Designing a minibinder for a FAS1-like dehydratase domain

A phenylalanine sits at the heart of this binding site, on a beta sheet with an open edge nearby. It belongs to the target, a FAS1-like dehydratase domain-containing protein from Actinomycetota. Every structure and outcome here reflects a computer's prediction of the interface rather than a laboratory measurement.

The target sequence: MSGASGGRVAPARDEQARIETHERIVAEAERIKALGEASESQAPYPVNEATIGTWLDAMGYDNPRFRDGDEAPPSMAQVWTMPGLGRKRPPEDPLSRMTDFLTAEGYTAVLGTNCEQTYERYLRVGEQVRVTSALDAVVGPKRTAMGEGYFVTSRNTWYVEDEVVATMLFRVLKFIPKERS

The 65-residue starting binder: MIKYKIKLNFPVVGDDDDKEILDLLYYATAFPKLFKKYLEEYAKRKKKLGKNVKIIGVSFTEEEE

Predicted starting complex, target first:
């Protein structure tokens, strides 16, 4: 890293600073991962027919299994625990903590990448759903077409009592944008 | 008993310091068939504010056992 390249917009880093930044990021990622399922939220209402019906209408699904029975479509697992306008988000959300840390270290830009959702069974009317969040992985630094960054994966797990009923892996890249130069 | 998988790919670049896009992407995963529409509406709103959201692609697949 040299001050000679500093005539561009983004500040150049020397190699020692890069090593120290990486070490801080790895340490923070390991600290957050070590908390496991650090945040938890309960659905405010049990699985119920009115919410299922409204969701089916909104999505345009005509499956009579969900219209006429006591089962919810698998993808509604997230709906039951989704925060509403007047409800507080969990303060210990691992994805937010990790991405905020990366922002503070200069990785201010974001690229959404992908998610994978697995649903184990249908939820039934009357079931009480809860969700946990954990930091699954932080991988980097990686050089990408968008810039240098870290891939962050969070894991959400939905439960009824102690039974896992759904999981989601959600992935983003936090990076230093090239165009700041 | 059904084991059911959804995979969403959404290479989408938010503008610098756009923390709002993380919330959008995260919560829109609950609505995979509407995900692209929500993202396009978000990008239109940001463009009117002079911001760039680049949607490189959006796709999803469903798998049942």

The binder's first helix covers that phenylalanine, Phe170, while its strands pair with the target's sheet edge. Each variant introduces mutations into the current lead, initially this starting binder.

1. The first variant changes aspartate 16 to serine, and computed binding goes down. In a binder loop, Asp16 forms a salt bridge with the target's Arg180. Neutral serine finds no lasting partner, so losing the carboxylate is the likely cost.

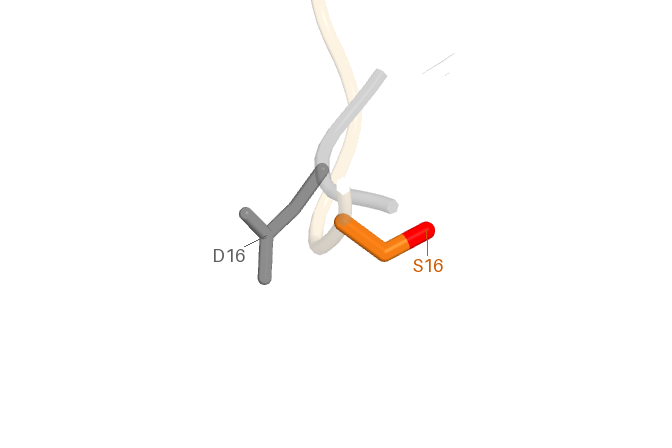
Aspartate 16 to serine, with the old side chain overlaid in gray and the new in orange; target residues, blue in other close-ups, are too distant to appear. These views use one predicted model apiece and draw its polar contacts as dashes; the text counts only contacts that most of the models share.

2. Pairing aspartate 16 to serine with lysine 19 to tyrosine sends computed binding sharply down. Salt bridges to the target's Arg180 and Asp100 disappear. From the first helix, Tyr19 hydrogen-bonds to Asp100 and leans on target Arg89, apparently a poor exchange.

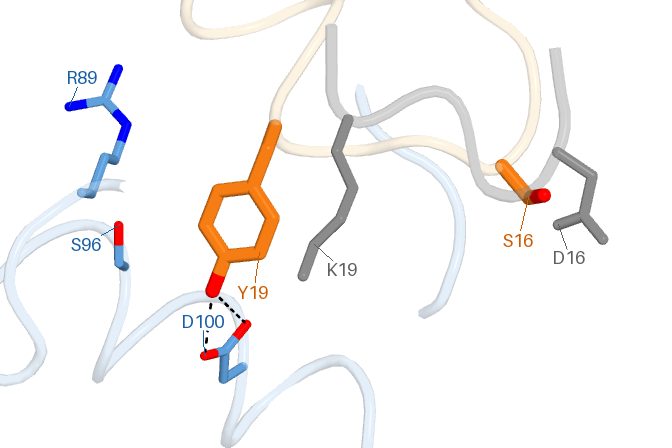
Aspartate 16 to serine and lysine 19 to tyrosine, with target Arg89, Ser96 and Asp100.

3. With isoleucine 2 to proline and phenylalanine 10 to glutamate, computed binding drops steeply, and the binder cannot be placed reliably. In the current lead, Phe10 rests against target residues Gly112 through Cys115 and Phe170, where burying a charge is probably costly. Proline could also disturb Ile2's backbone pairing with target Arg121.

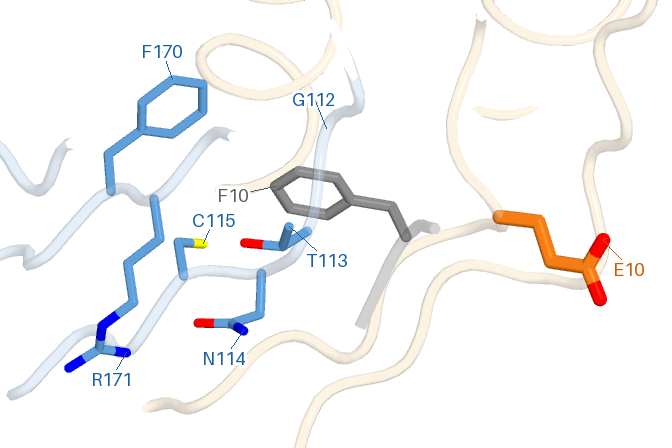
Phenylalanine 10 to glutamate, overlaid on the earlier pose beside target Cys115 and Phe170.

4. This variant combines lysine 3 to arginine, proline 11 to methionine, aspartate 17 to threonine and isoleucine 21 to valine. Computed binding goes far down. Arg3 preserves the salt bridge to target Glu120, but the binder's Phe10 leaves target Cys115 and Phe170. Perhaps rigid Pro11 helps position its neighbor.

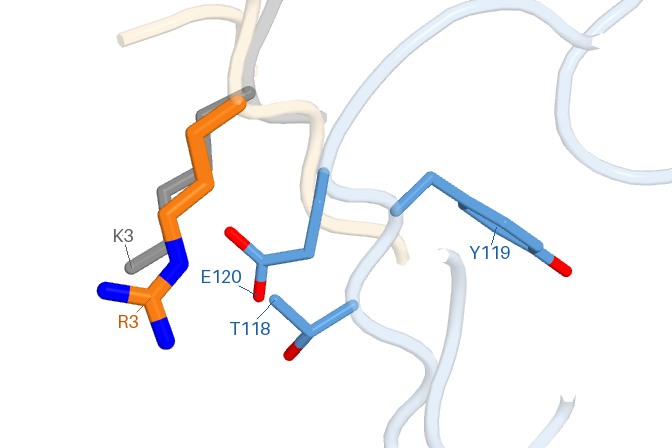
Lysine 3 to arginine, with target Thr118, Tyr119 and Glu120.

5. Changing methionine 1 to alanine and phenylalanine 10 to leucine takes computed binding a long way down. The resulting pose is too uncertain to interpret. Alanine shortens a side chain that touches target Arg121, while leucine, though hydrophobic, may fill Phe10's space poorly.

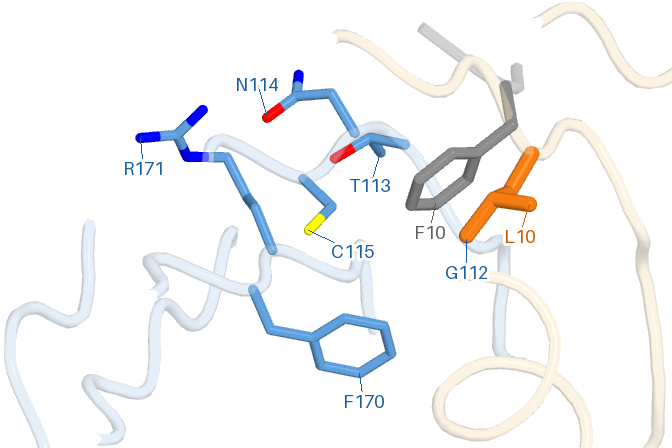
Phenylalanine 10 to leucine, near target Gly112, Cys115 and Phe170.

6. On changing lysine 3 to leucine, computed binding goes up. This first-strand position gives up its salt bridge with target Glu120, gaining a backbone hydrogen bond to Tyr119 and packing against Arg121 and Tyr122. The binder's Ile2 takes over the contact with target Thr118, suggesting that the strand's tip resettles. This variant becomes the current lead.

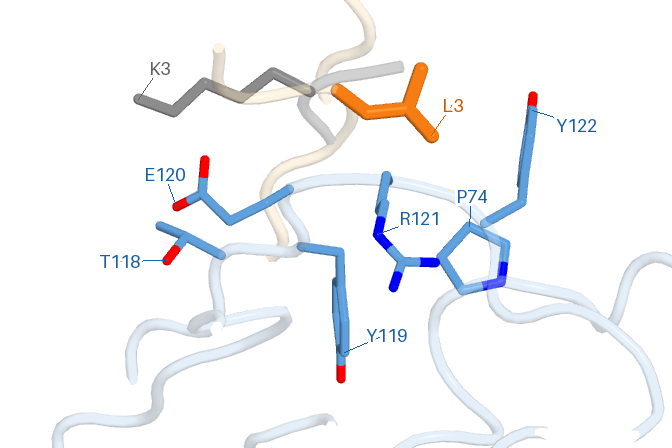
Lysine 3 to leucine, among target Tyr119, Glu120, Arg121 and Tyr122.

7. Next come isoleucine 6 to threonine, phenylalanine 10 to tyrosine, phenylalanine 31 to valine and lysine 33 to phenylalanine. Computed binding goes down. Tyr10 loses touch with target Phe170, and the smaller Val31 no longer reaches target Val79 or Met82. Phe33 settles against target Met59 and Tyr61, seemingly without making up the difference.

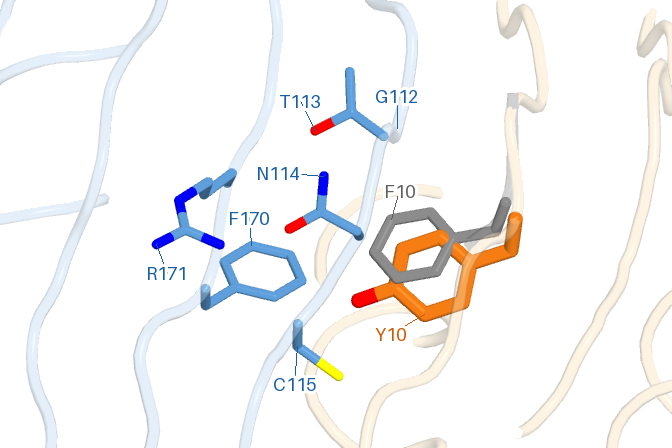
Phenylalanine 10 to tyrosine, with target Asn114, Cys115 and Phe170.

8. Together, leucine 8 to isoleucine, tyrosine 27 to aspartate, proline 32 to histidine and leucine 34 to phenylalanine leave computed binding about level. Ile8 and Phe34 retain their predecessors' contacts. Asp27 loses target Pro83 and Arg89, while His32 gains a hydrogen bond to target Gln117. These effects may cancel, and the current lead stays.

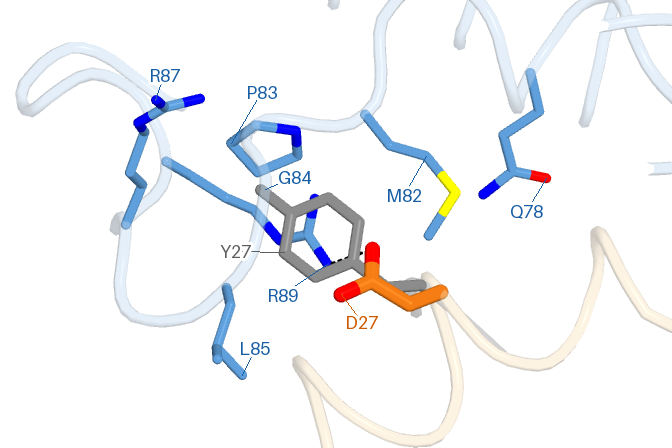
Tyrosine 27 to aspartate, beside target Met82, Pro83 and Arg89.

9. With alanine 30 to threonine and tyrosine 38 to tryptophan, computed binding falls sharply. Ala30 lies against target Gln78, where bulkier threonine may displace the first helix: the binder's Tyr26 loses its hydrogen bond to target Asn156. Trp38 also gives up Tyr38's contact with target Leu85, so either mutation could be responsible.

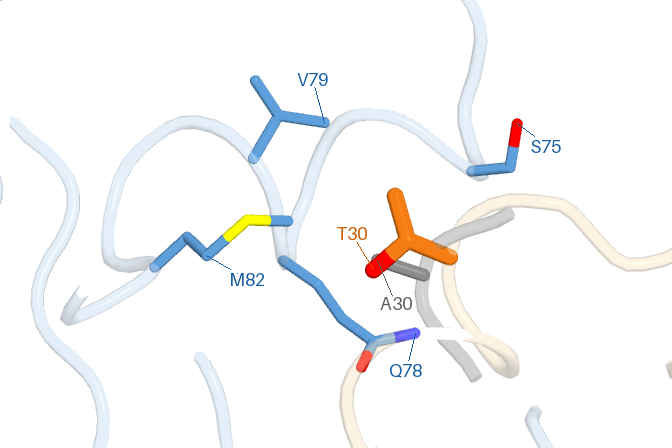
Alanine 30 to threonine, with target Gln78, Val79 and Met82.

10. Isoleucine 6 to valine accompanies phenylalanine 10 to leucine, and computed binding goes far down. Val6 keeps its backbone bond to target Gln117 but loses its packing there. Leu10 only grazes the sheet edge, without Phe10's backbone bond to target Thr113. Smaller hydrophobic residues seem to leave this stretch underfilled.

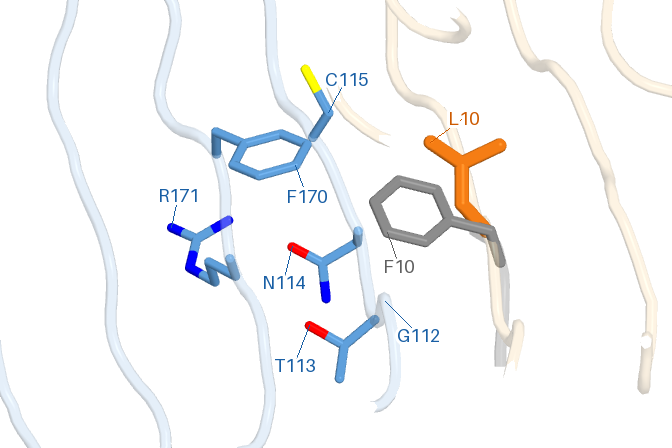
Phenylalanine 10 to leucine, beside target Thr113, Cys115 and Phe170.

11. Mutating glycine 14 to isoleucine drives computed binding steeply down. This second-strand position keeps its backbone bond to target Val110, while the binder's Thr29 loses contact with target Met168. Isoleucine may be too bulky here, but the contacts do not explain so large a drop.

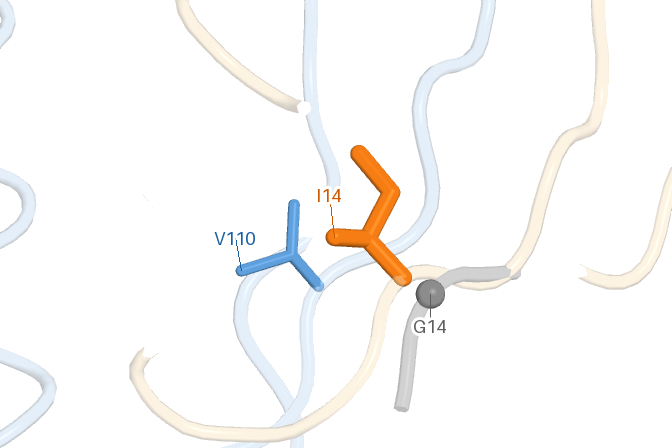
Glycine 14 to isoleucine, next to target Val110.

12. With tyrosine 4 to leucine and aspartate 15 to glutamate, computed binding goes up. Like tyrosine, Leu4 nestles against target Pro74 and Tyr119, so a ring seems unnecessary. Glu15 has no stable partner, and the binder's Phe31 picks up target Leu85. The source of the gain is unclear, but both mutations join the current lead.

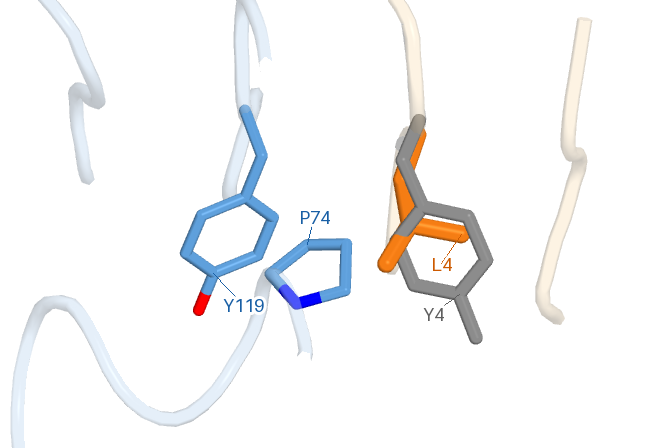
Tyrosine 4 to leucine, with target Pro74 and Tyr119.

13. Combining phenylalanine 10 to glutamate with threonine 29 to serine brings computed binding far down, leaving no dependable pose. Glutamate again offers charge to a largely nonpolar patch. Serine keeps a hydroxyl but lacks the methyl group that probably helps Thr29 fit against target Cys115, Met168 and Phe170.

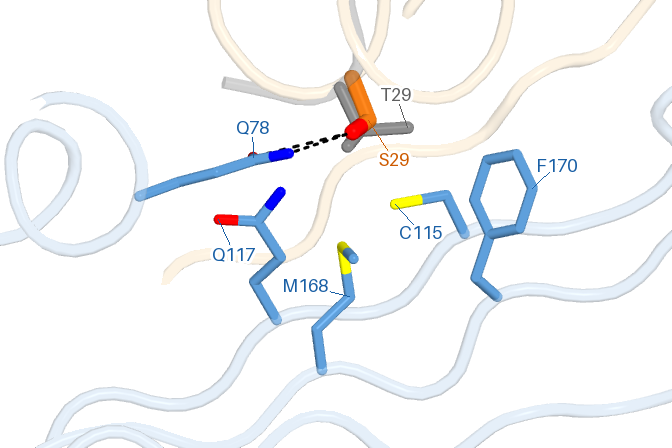
Threonine 29 to serine, among target Gln78, Cys115, Met168 and Phe170.

14. The variant with leucine 4 to lysine and aspartate 16 to glycine sees computed binding plunge. Lys4 keeps leucine's contacts but brings a charge beside target Pro74 and Tyr119. Gly16 loses the hydrogen bond that Asp16 now makes to target Thr108, and may loosen the loop.

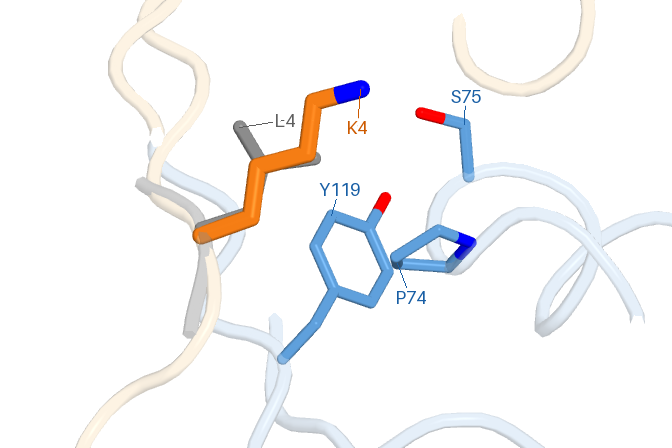
Leucine 4 to lysine, near target Pro74, Ser75 and Tyr119.

15. Lysine 7 to threonine, glycine 14 to serine, lysine 51 to tyrosine and isoleucine 56 to leucine arrive together, and computed binding goes up. Ser14 keeps the backbone bond to target Val110, while the others make little or no contact. The benefit may be indirect, since the binder's Glu15 now lies against target Ala109, Phe175 and Pro177. All four carry forward in the current lead.

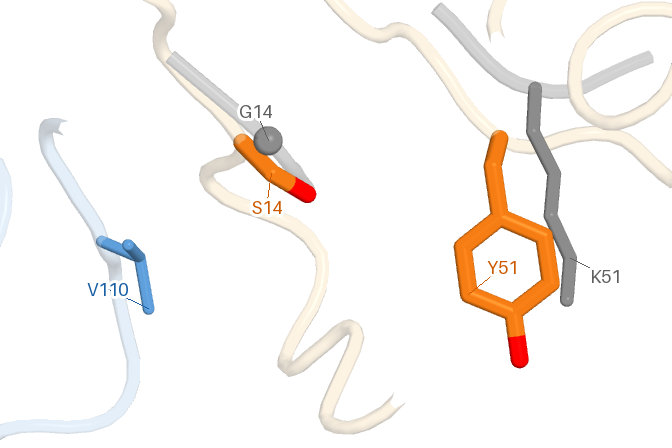
Glycine 14 to serine and lysine 51 to tyrosine, with target Val110.

16. With leucine 4 to aspartate, isoleucine 6 to valine, glutamate 15 to isoleucine and lysine 19 to tyrosine, computed binding goes sharply down. Asp4 puts charge against target Pro74, Val6 falls short of target Tyr119, and Ile15 loses target Ala109. Tyr19 merely brushes target Asp100. Any of these could contribute.

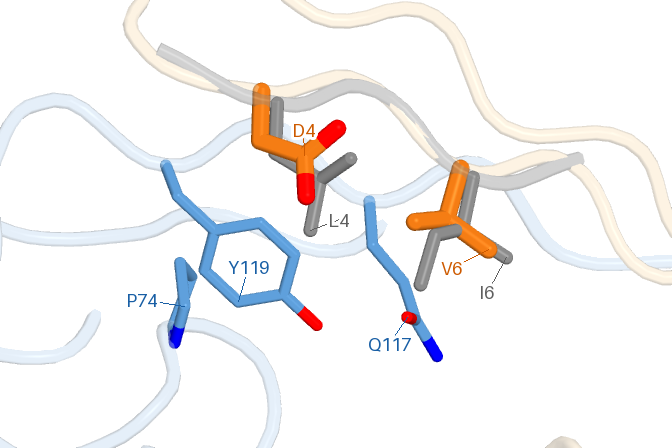
Leucine 4 to aspartate and isoleucine 6 to valine, with target Pro74, Gln117 and Tyr119.

17. Changing glutamate 15 to aspartate and lysine 19 to alanine pushes computed binding far down. The shorter Asp15 loses target Ala109, Phe175 and Pro177, and Ser14's backbone bond to target Val110 breaks. Position 19 has no stable contact before or after, which points toward position 15 without proving it.

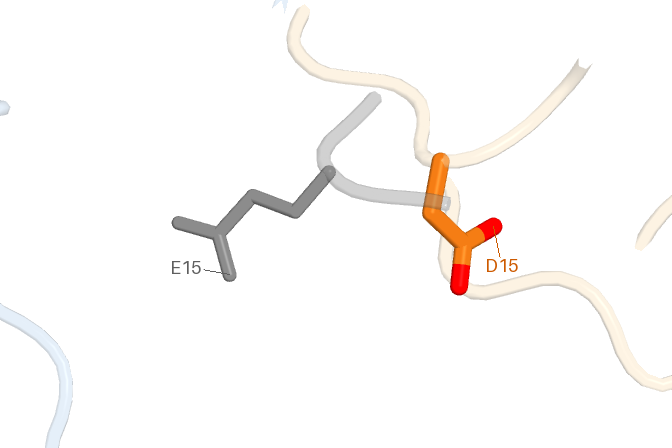
Glutamate 15 to aspartate, with the old binder overlaid and no target residue near enough to draw.

18. After leucine 3 to asparagine and serine 14 to valine, computed binding is roughly unchanged. Asn3 makes only glancing contact, but the binder's Ile2 moves onto target Pro74 and Arg121, perhaps compensating. Val14 retains the backbone bond to target Val110. Neither mutation is kept.

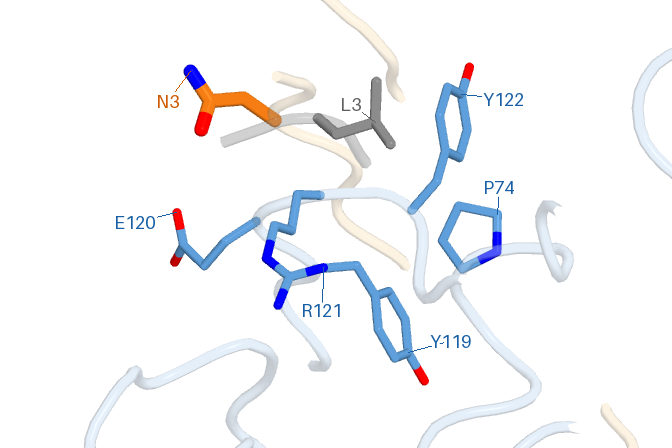
Leucine 3 to asparagine, with target Pro74, Tyr119, Arg121 and Tyr122.

Variant 15, which inherits the mutations of variants 6 and 12, is the best overall. Its computed binding is far above the starting binder's, and its interface is predicted with confidence.

Its sequence: MILLKITLNFPVVSEDDDKEILDLLYYATAFPKLFKKYLEEYAKRKKKLGYNVKILGVSFTEEEE

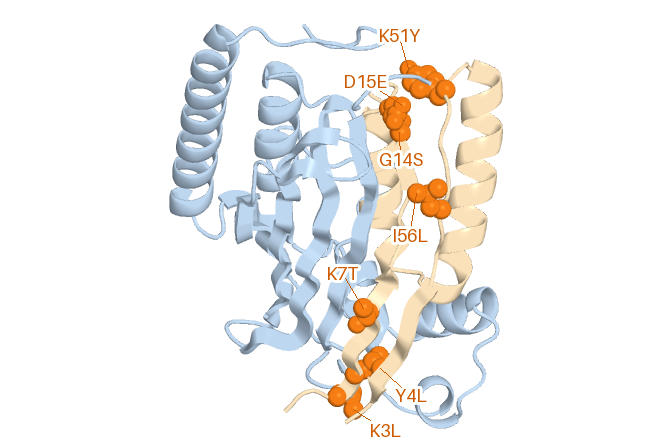
The final complex, with the target pale blue, the binder pale orange and side chains that differ from the start as orange spheres.

What does this target want? The predictions favor backbone pairing along its sheet edge from Val110 to Tyr119, supported by hydrophobic side chains at binder positions 3, 4, 6 and 8. They favor phenylalanine at position 10, reaching target Cys115 and Phe170, although that position never changes alone. Further along the binder, the preferred combination is a small residue at 14, the reach of glutamate at 15 and aspartate at 16.

Across the sheet's face, the favored binder lays down hydrophobic Leu22 and Leu25, while Tyr26 and Thr29 hydrogen-bond to target Asn156 and Gln78, and Phe31 covers target Met59 and Met82. The clearest things to avoid are isoleucine at 14 and serine at 16. Combined mutations also argue against charge at 4 or 10, leucine at 10, smaller side chains at 6 and extra bulk at 30.